Researcher: The target is a DUF5675 domain-containing protein, with this sequence: MTNNYKKIKDRFSLKRKYLPDGTNGQLWLQQQLICIKIELLWKENKLRKSCIPEGCYTIKKRSSQKFGEHFLITNVPNRSMILIYPANHAKTELQGCIAPVTKLTGEGRGELSRKAFTNFKTLVNDKLDRDQKVILMIKSKQHDNY

The starting design is a 75-residue minibinder: DSEEEVERYLAFAKGQFQLFLEIVEPSDRDKIYLVLEMINSPNPDDRREAKHQAEILITELMAILLKDFFGDDDD

Backbone model:
């Protein structure tokens, strides 16, 4: 049927580095580095234990009492409530979610997450408030040849 | 791969391809539709082959779409 091409001018990407005690990395808008981020280890997409699979996802606005304004990553296979929100410790706070941070303090650990998240939120909301779909592409350099 | 593993991957691949259809060039869309057709086959052997083809295609499309973002290994 009709293959409606939506013009998505900018793409967010998450460049991962898998480490023994966590997954660190960077959040980018096109070629602009936005901030650093932390996640759990890859554990075969296991509920509450693993970061989510590499691939392409949509980001939508979400709000809750606990986190205020934040984001939902949609269409994650066999996972629900995968969020982007401020947190400094992946193992104790993330259960598979993604947290921007300003500075790394270890594998899966950082600091000043709310500051980094606020910057990320501004950039994402600039697109969402213009009715643009926000795409997040997750990939690592170690897996470029898959 | 067990049939359960194949079907889990195919569900993931369908989601990926839905998003790829929105962002790839029209010339790449036909490849996506061909793999989606195999994913929807009632034949389990076709679906196992679809997993193989989907793995290849997703890898190719991710590389094309991220070509300029991950080239800084100390260039």
């Amino acid at each position: 049927m009709t293959n409606n091409y939506k013009k998505i001018k900018d793409r967010f990407s998450l460049k991962r580095k898998y480490l023994p005690d966590g997954t660190n990395g960077q959040l980018w808008l096109q070629q602009q580095l936005i901030c650093i981020k932390i996640e759990l280890l890859w554990k075969e997409n296991k509920l509450r234990k693993s970061c989510i699979p590499e691939g392409c996802y949509t980001i939508k606005k979400r709000s809750s009492q606990k986190f205020g304004e934040h984001f939902l990553i949609t269409n994650v296979p066999n996972r629900s409530m995968i969020l982007i929100y401020p947190a400094n410790h992946a193992k104790t706070e993330l259960q598979g979610c993604i947290a921007p941070v300003t500075k790394l303090t270890g594998e899966g650990r950082g600091e000043l997450s709310r500051k980094a998240f606020t910057n990320f939120k501004t950039l994402v909301n600039d697109k969402l408030d213009r009715d643009q779909k926000v795409i997040l592409m997750i990939k690592s350099k170690q897996h470029d040849n898959y | 791969d067990s049939e359960e593993e194949v079907e889990r991957y195919l569900a993931f691949a369908k989601g990926q391809f839905q998003l790829f259809l929105e962002i790839v060039e029209p010339s790449d869309r036909d490849k996506i539709y061909l793999v989606l057709e195999m994913i929807n086959s009632p034949n389990p052997d076709d679906r196992r082959e679809a997993k193989h083809q989907a793995e290849i295609l997703i890898t190719e499309l991710m590389a094309i779409l991220l070509k300029d973002f991950f080239g800084d290994d100390d260039d």

Modeller: All the structures and effects on binding discussed here are computed, and none is measured.

Researcher: What does F12Y+D68Q do to the binder?

Modeller: It is predicted to impair binding severely, so the starting design remains the incumbent, our best so far. There, F12 in helix 1 rests against target P53 and P77, while D68 in helix 3 only grazes target Q31. The variant cannot be placed reliably on the target. An added hydroxyl may suit the nonpolar proline rings poorly, but the two substitutions cannot be judged separately.

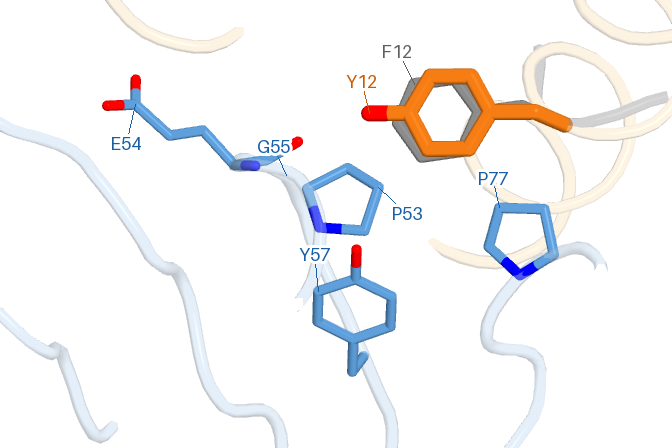
F12Y near target P53, E54, G55, Y57 and P77, with the old side chain gray, the new one orange and target residues blue. These views use one predicted model apiece and draw its polar contacts as dashes; only those that persist from model to model count as bonds in the text.

Researcher: How does L19M+L65I fare?

Modeller: This variant is expected to be a weaker binder and is set aside. In the incumbent, L19 in helix 1 lies against target C56 and Y57, and L65 in helix 3 meets target M137. No dependable arrangement emerges for the variant. Both replacements are hydrophobic, which suggests that shape also matters at one or both positions.

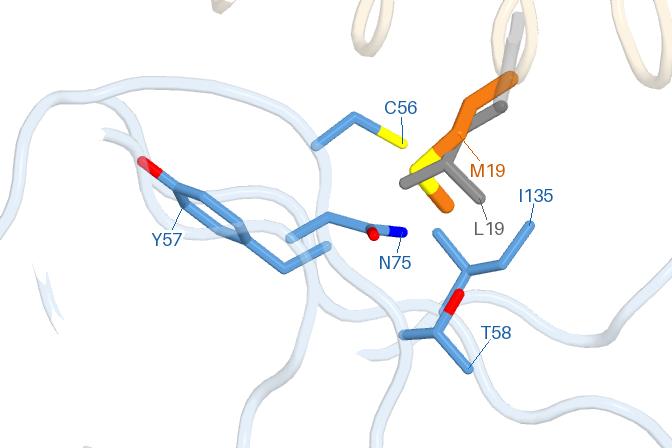
L19M beside target C56, Y57, T58, N75 and I135.

Researcher: And I23F+L66E?

Modeller: It is predicted to bind more weakly, so neither substitution is kept. Binder I23, in helix 1, lightly brushes target I8, R11, C56 and I135, while L66, in helix 3, sits on target M137 and K139. The new contacts are uncertain. The ring could be too bulky, or the carboxylate unwelcome beside the methionine.

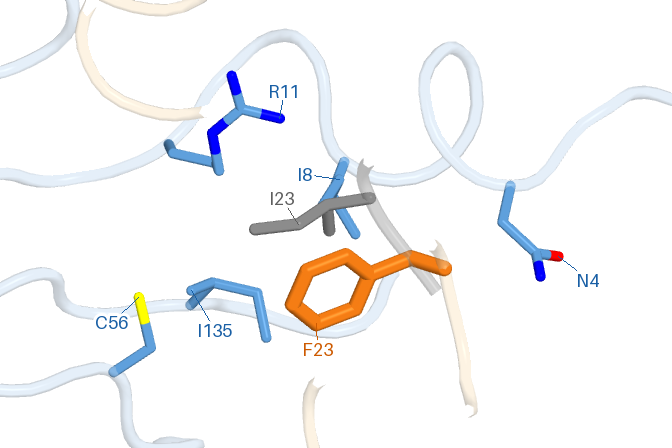
I23F with target N4, I8, R11, C56 and I135.

Researcher: What about L19I+L66Y?

Modeller: That pair is predicted to improve binding and becomes the incumbent. Binder I19 retains target C56 and Y57 and adds I135. Y66 keeps target K139 and trades M137 for K15, S140 and K141. The binder shifts, and its F69 now leans on target M137 instead of Q31. Isoleucine's branching may fit the hydrophobic patch better, and tyrosine can lay its ring along lysine chains while tolerating polar surroundings. Either or both could account for the gain.

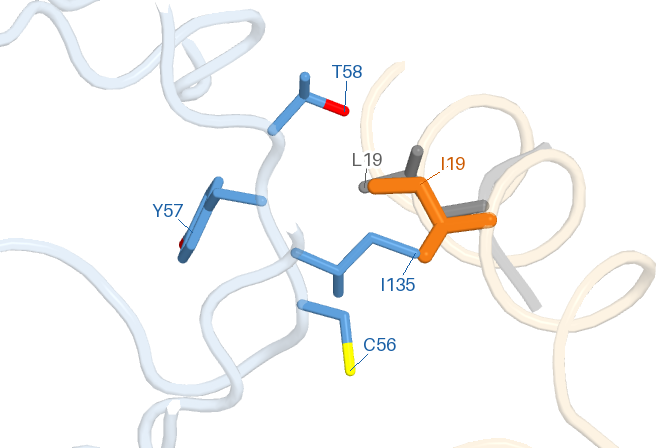
L19I among target C56, Y57, T58 and I135.

Researcher: On that background, what does F70V do?

Modeller: It is predicted to be deleterious, so F70 stays. This helix 3 ring covers target S13, K15 and W28, whereas valine only skims target Q31. Binder Y66 picks up target M137 but loses K141, and binder F69 loses target S13. Valine seems too short to replace an aromatic ring against the tryptophan and lysine.

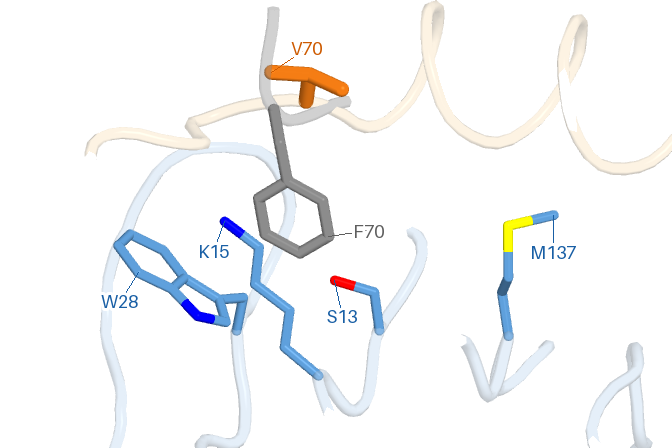
F70V with target S13, K15, W28 and M137.

Researcher: What happens with D75E, at the binder's C-terminus?

Modeller: It is predicted to be neutral and is not adopted. D75 forms a salt bridge with target K141, while glutamate finds no lasting partner. An exposed ion pair at the end of a loop probably contributes little, since water competes for both charges.

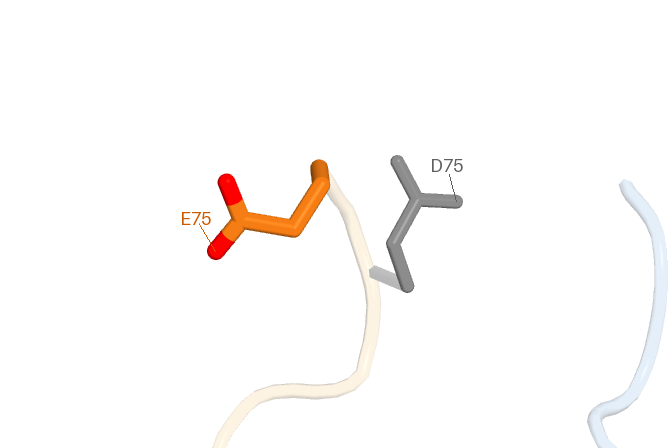
D75E, with no target residue close enough to be drawn.

Researcher: And F20Y+L65E+D68A?

Modeller: This is expected to be a much weaker binder, and the incumbent stands. Binder F20, in helix 1, contacts target C56; L65 now only grazes target R11, C56 and M137; and D68 has a backbone hydrogen bond to target Q31. The variant has no trustworthy placement. Adding a hydroxyl and a charge near cysteine and methionine may be costly, though no single substitution can be blamed.

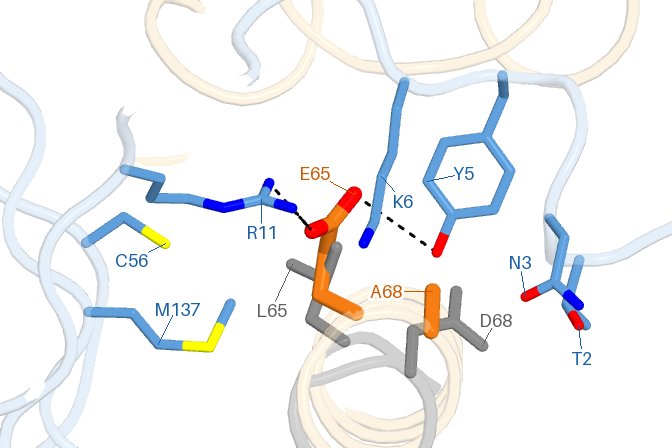
L65E and D68A with target T2, N3, Y5, K6, R11, C56 and M137.

Researcher: What comes of G15V+E22Q+Y66L?

Modeller: The combination is predicted to impair binding and is dropped. Binder E22, in helix 1, loses its salt bridge to target K133, and position 66 loses target K15, K139, S140 and K141. G15, also in helix 1, has no stable contact to lose. The binder sits differently, with none of the new residues steadily engaged. Removing the charge, the ring or both is a plausible cause.

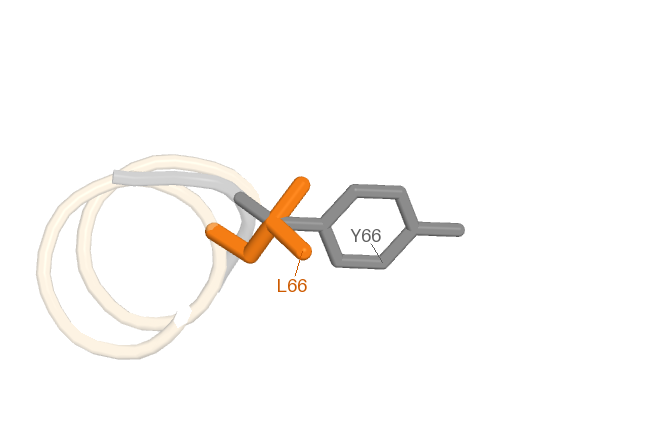
Y66L, with no target residue near enough to show.

Researcher: How about D68L+F69Y+D73E?

Modeller: Binding is predicted to be about the same, so the incumbent is retained. Binder L68 exchanges the backbone hydrogen bond to target Q31 for contact with target Y5 and I8. Y69 keeps target R11, S13 and M137, and both touches I8 and hydrogen-bonds to its backbone. Binder I23 also reaches target I8, while E73, in the tail, loses a faint contact with target K15. The added contacts do not explain the flat outcome.

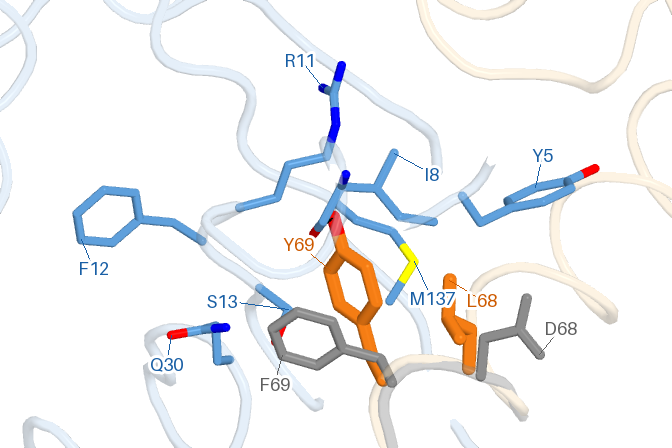
F69Y and D68L with target Y5, I8, R11, F12, S13, Q30 and M137.

Researcher: What is the prediction for F20M+I23A+D68S?

Modeller: It is predicted to bind far more weakly and is discarded. The incumbent sets F20 against target C56 and I23 against target R11, with D68 making its backbone hydrogen bond to target Q31. Where the variant sits is unclear. Losing hydrophobic bulk on neighboring turns of helix 1 could be responsible, although D68S may contribute.

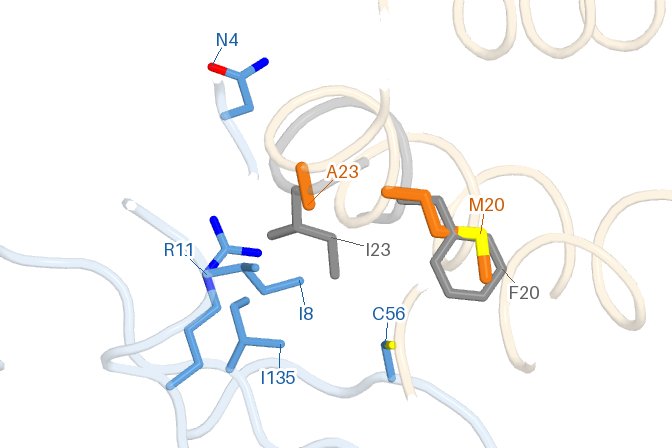
I23A and F20M near target N4, I8, R11, C56 and I135.

Researcher: And R8A+I23L+F69V?

Modeller: This variant is expected to be a much stronger binder and takes over as the incumbent. In helix 1, A8 gives up arginine's marginal contact with target N78, and L23 lightly touches target C56 and I135 where isoleucine rests on target R11. Binder position 69 moves from target R11, S13 and M137 to Q30, with a backbone hydrogen bond to Q31. A smaller residue may let helix 3 settle against that target loop, but the contacts do not clearly explain so large a gain, and the credit belongs to the set.

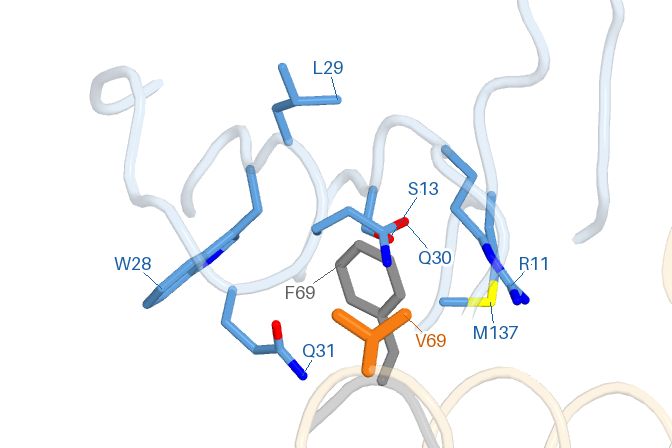
F69V with target R11, S13, W28, L29, Q30, Q31 and M137.

Researcher: What does G15V do by itself here?

Modeller: It is predicted to be beneficial and joins the incumbent. Where glycine has no steady partner, V15 reaches target N75, although binder V69 loosens its contact with target Q30. Valine probably helps by adding contact surface and restricting a flexible spot in the helix. Its earlier appearance in a variant predicted to bind more weakly may reflect the accompanying E22Q+Y66L or the different background.

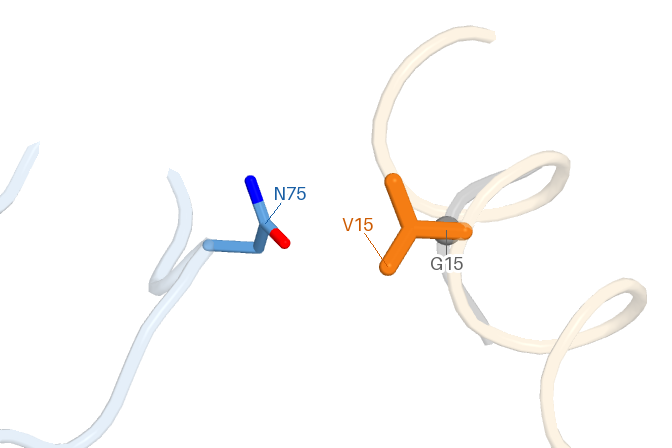
G15V beside target N75.

Researcher: What about E25V?

Modeller: It is predicted to leave binding essentially unchanged, so E25 stays. This binder loop residue has no persistent contact, and valine merely brushes target K6. Elsewhere, binder D68 gains a salt bridge with target R11 and V69 regains target Q30, without evident benefit. The position appears peripheral.

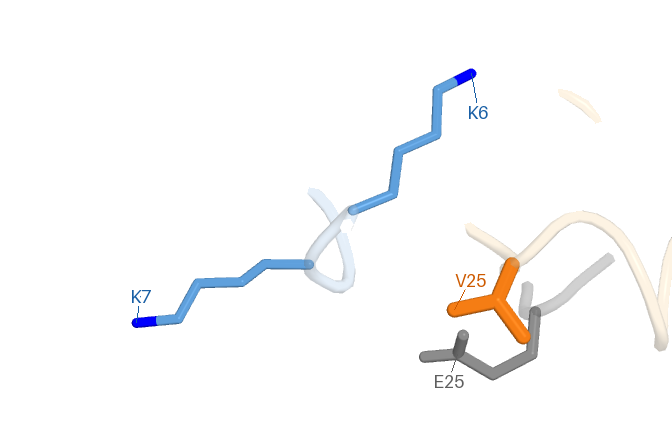
E25V near target K6 and K7.

Researcher: How does F12E+L21V+M62E compare?

Modeller: It is predicted to be strongly deleterious and is rejected. Binder F12 rests on target P77, and M62, in helix 3, lies across target G55, M137 and K139. L21, in helix 1, makes no regular contact. The variant yields no reliable complex. Putting carboxylates in place of two nonpolar contact residues probably carries a cost in stripping away water, though their separate effects are unknown.

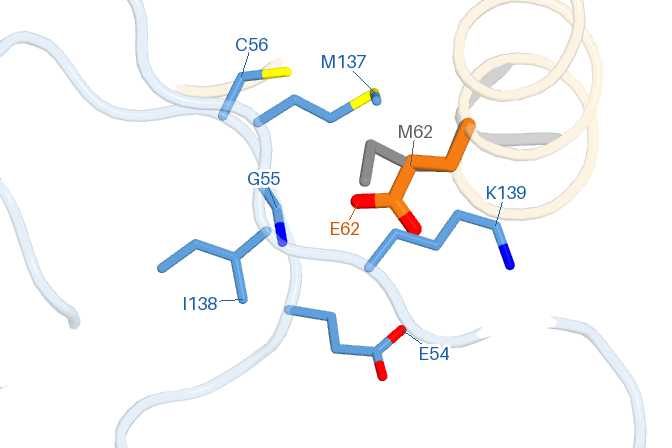
M62E with target E54, G55, C56, M137, I138 and K139.

Researcher: And I19V+E22R+D68R?

Modeller: This one is predicted to bind more weakly, leaving the incumbent in place. Before the change, I19 touches target C56, Y57 and I135, E22 pairs with target K133, and D68 skims target R11 and Q31. Afterward the binder lies differently, and none of these positions holds a steady contact. Valine may underfill the patch, and the arginines could be repelled by target K133 and R11.

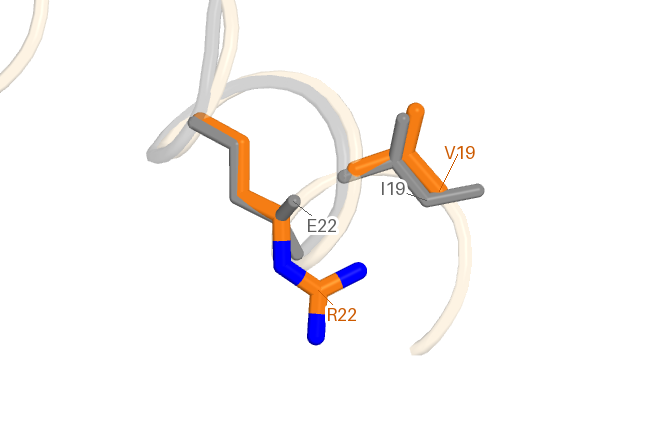
I19V and E22R, with no target residue close enough to appear.

Researcher: What follows from Y66A+V69A?

Modeller: The pair is predicted to impair binding and is not carried forward. Binder Y66 spans target K15, K139 and K141, but alanine retains only K139. A69 replaces valine's glancing contacts with a hydrogen bond between its backbone and that of target Q31. Binder D68 gains a salt bridge to target R11, and F70 reaches target M137, without making up the difference. The missing tyrosine surface is a likely cause, though it is not isolated.

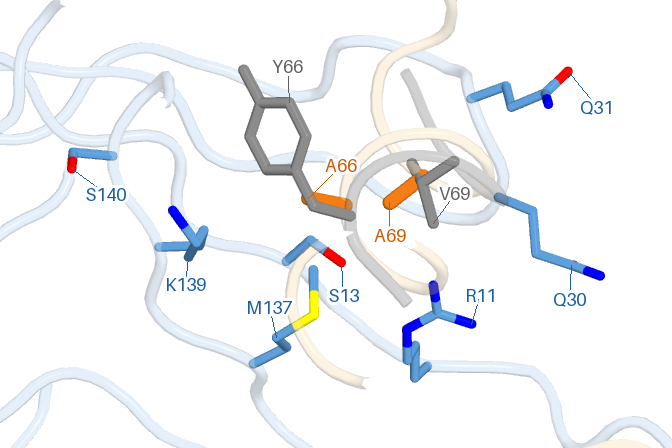
Y66A and V69A with target R11, S13, Q30, Q31, M137, K139 and S140.

Researcher: What does V15I+L23R do?

Modeller: It is expected to make a far weaker binder, so both substitutions are left out. Binder V15 contacts target N75, and L23 sits loosely among target K7, I8, R11, C56 and I135. The variant's contacts cannot be assigned with confidence. Arginine may be ill suited to that mix of positive and hydrophobic neighbors, although the larger residue at 15 could also matter.

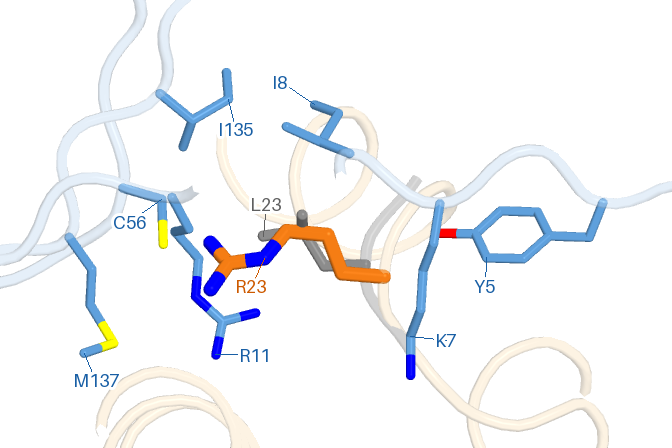
L23R with target Y5, K7, I8, R11, C56, I135 and M137.

Researcher: Which design comes out best overall?

Modeller: The one carrying R8A+G15V+L19I+I23L+L66Y+F69V. Its interface is modelled with confidence, and it is predicted to bind far more tightly than the starting design. Its sequence is: DSEEEVEAYLAFAKVQFQIFLELVEPSDRDKIYLVLEMINSPNPDDRREAKHQAEILITELMAILYKDVFGDDDD

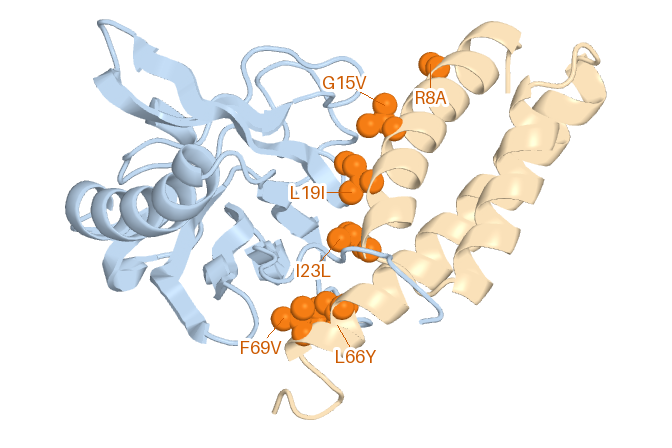
The whole final complex, with the target pale blue, the binder pale orange and side chains that differ from the start as orange spheres.

Researcher: What does this target want from a binder?

Modeller: The predictions favor two largely hydrophobic helical faces supported by a few polar contacts. On helix 1, they favor F12 against target P77, valine at 15 against target N75, isoleucine at 19 on target C56, Y57 and I135, and F20 on target C56. Binder Q16, never varied, hydrogen-bonds to the backbone of target C56, and acidic E22 pairs with target K133.

On helix 3, they favor nonpolar M62 over target G55, M137 and K139, tyrosine at 66 among target K15, K139 and K141, and an aromatic ring at 70 against target S13, K15 and W28. Binder L65 adds a backbone hydrogen bond to target R11, and D74 in the tail pairs with target K141. Alanine at 8, leucine at 23 and valine at 69 are favored as a group.

The predictions argue against shrinking binder positions 66 or 70, putting glutamate at 12, 62, 65 or 66, and bringing arginine toward the target's basic residues from 22, 23 or 68. Of these preferences, only those for V15 and F70 rest on single substitutions; the others are inferred from combinations and contacts.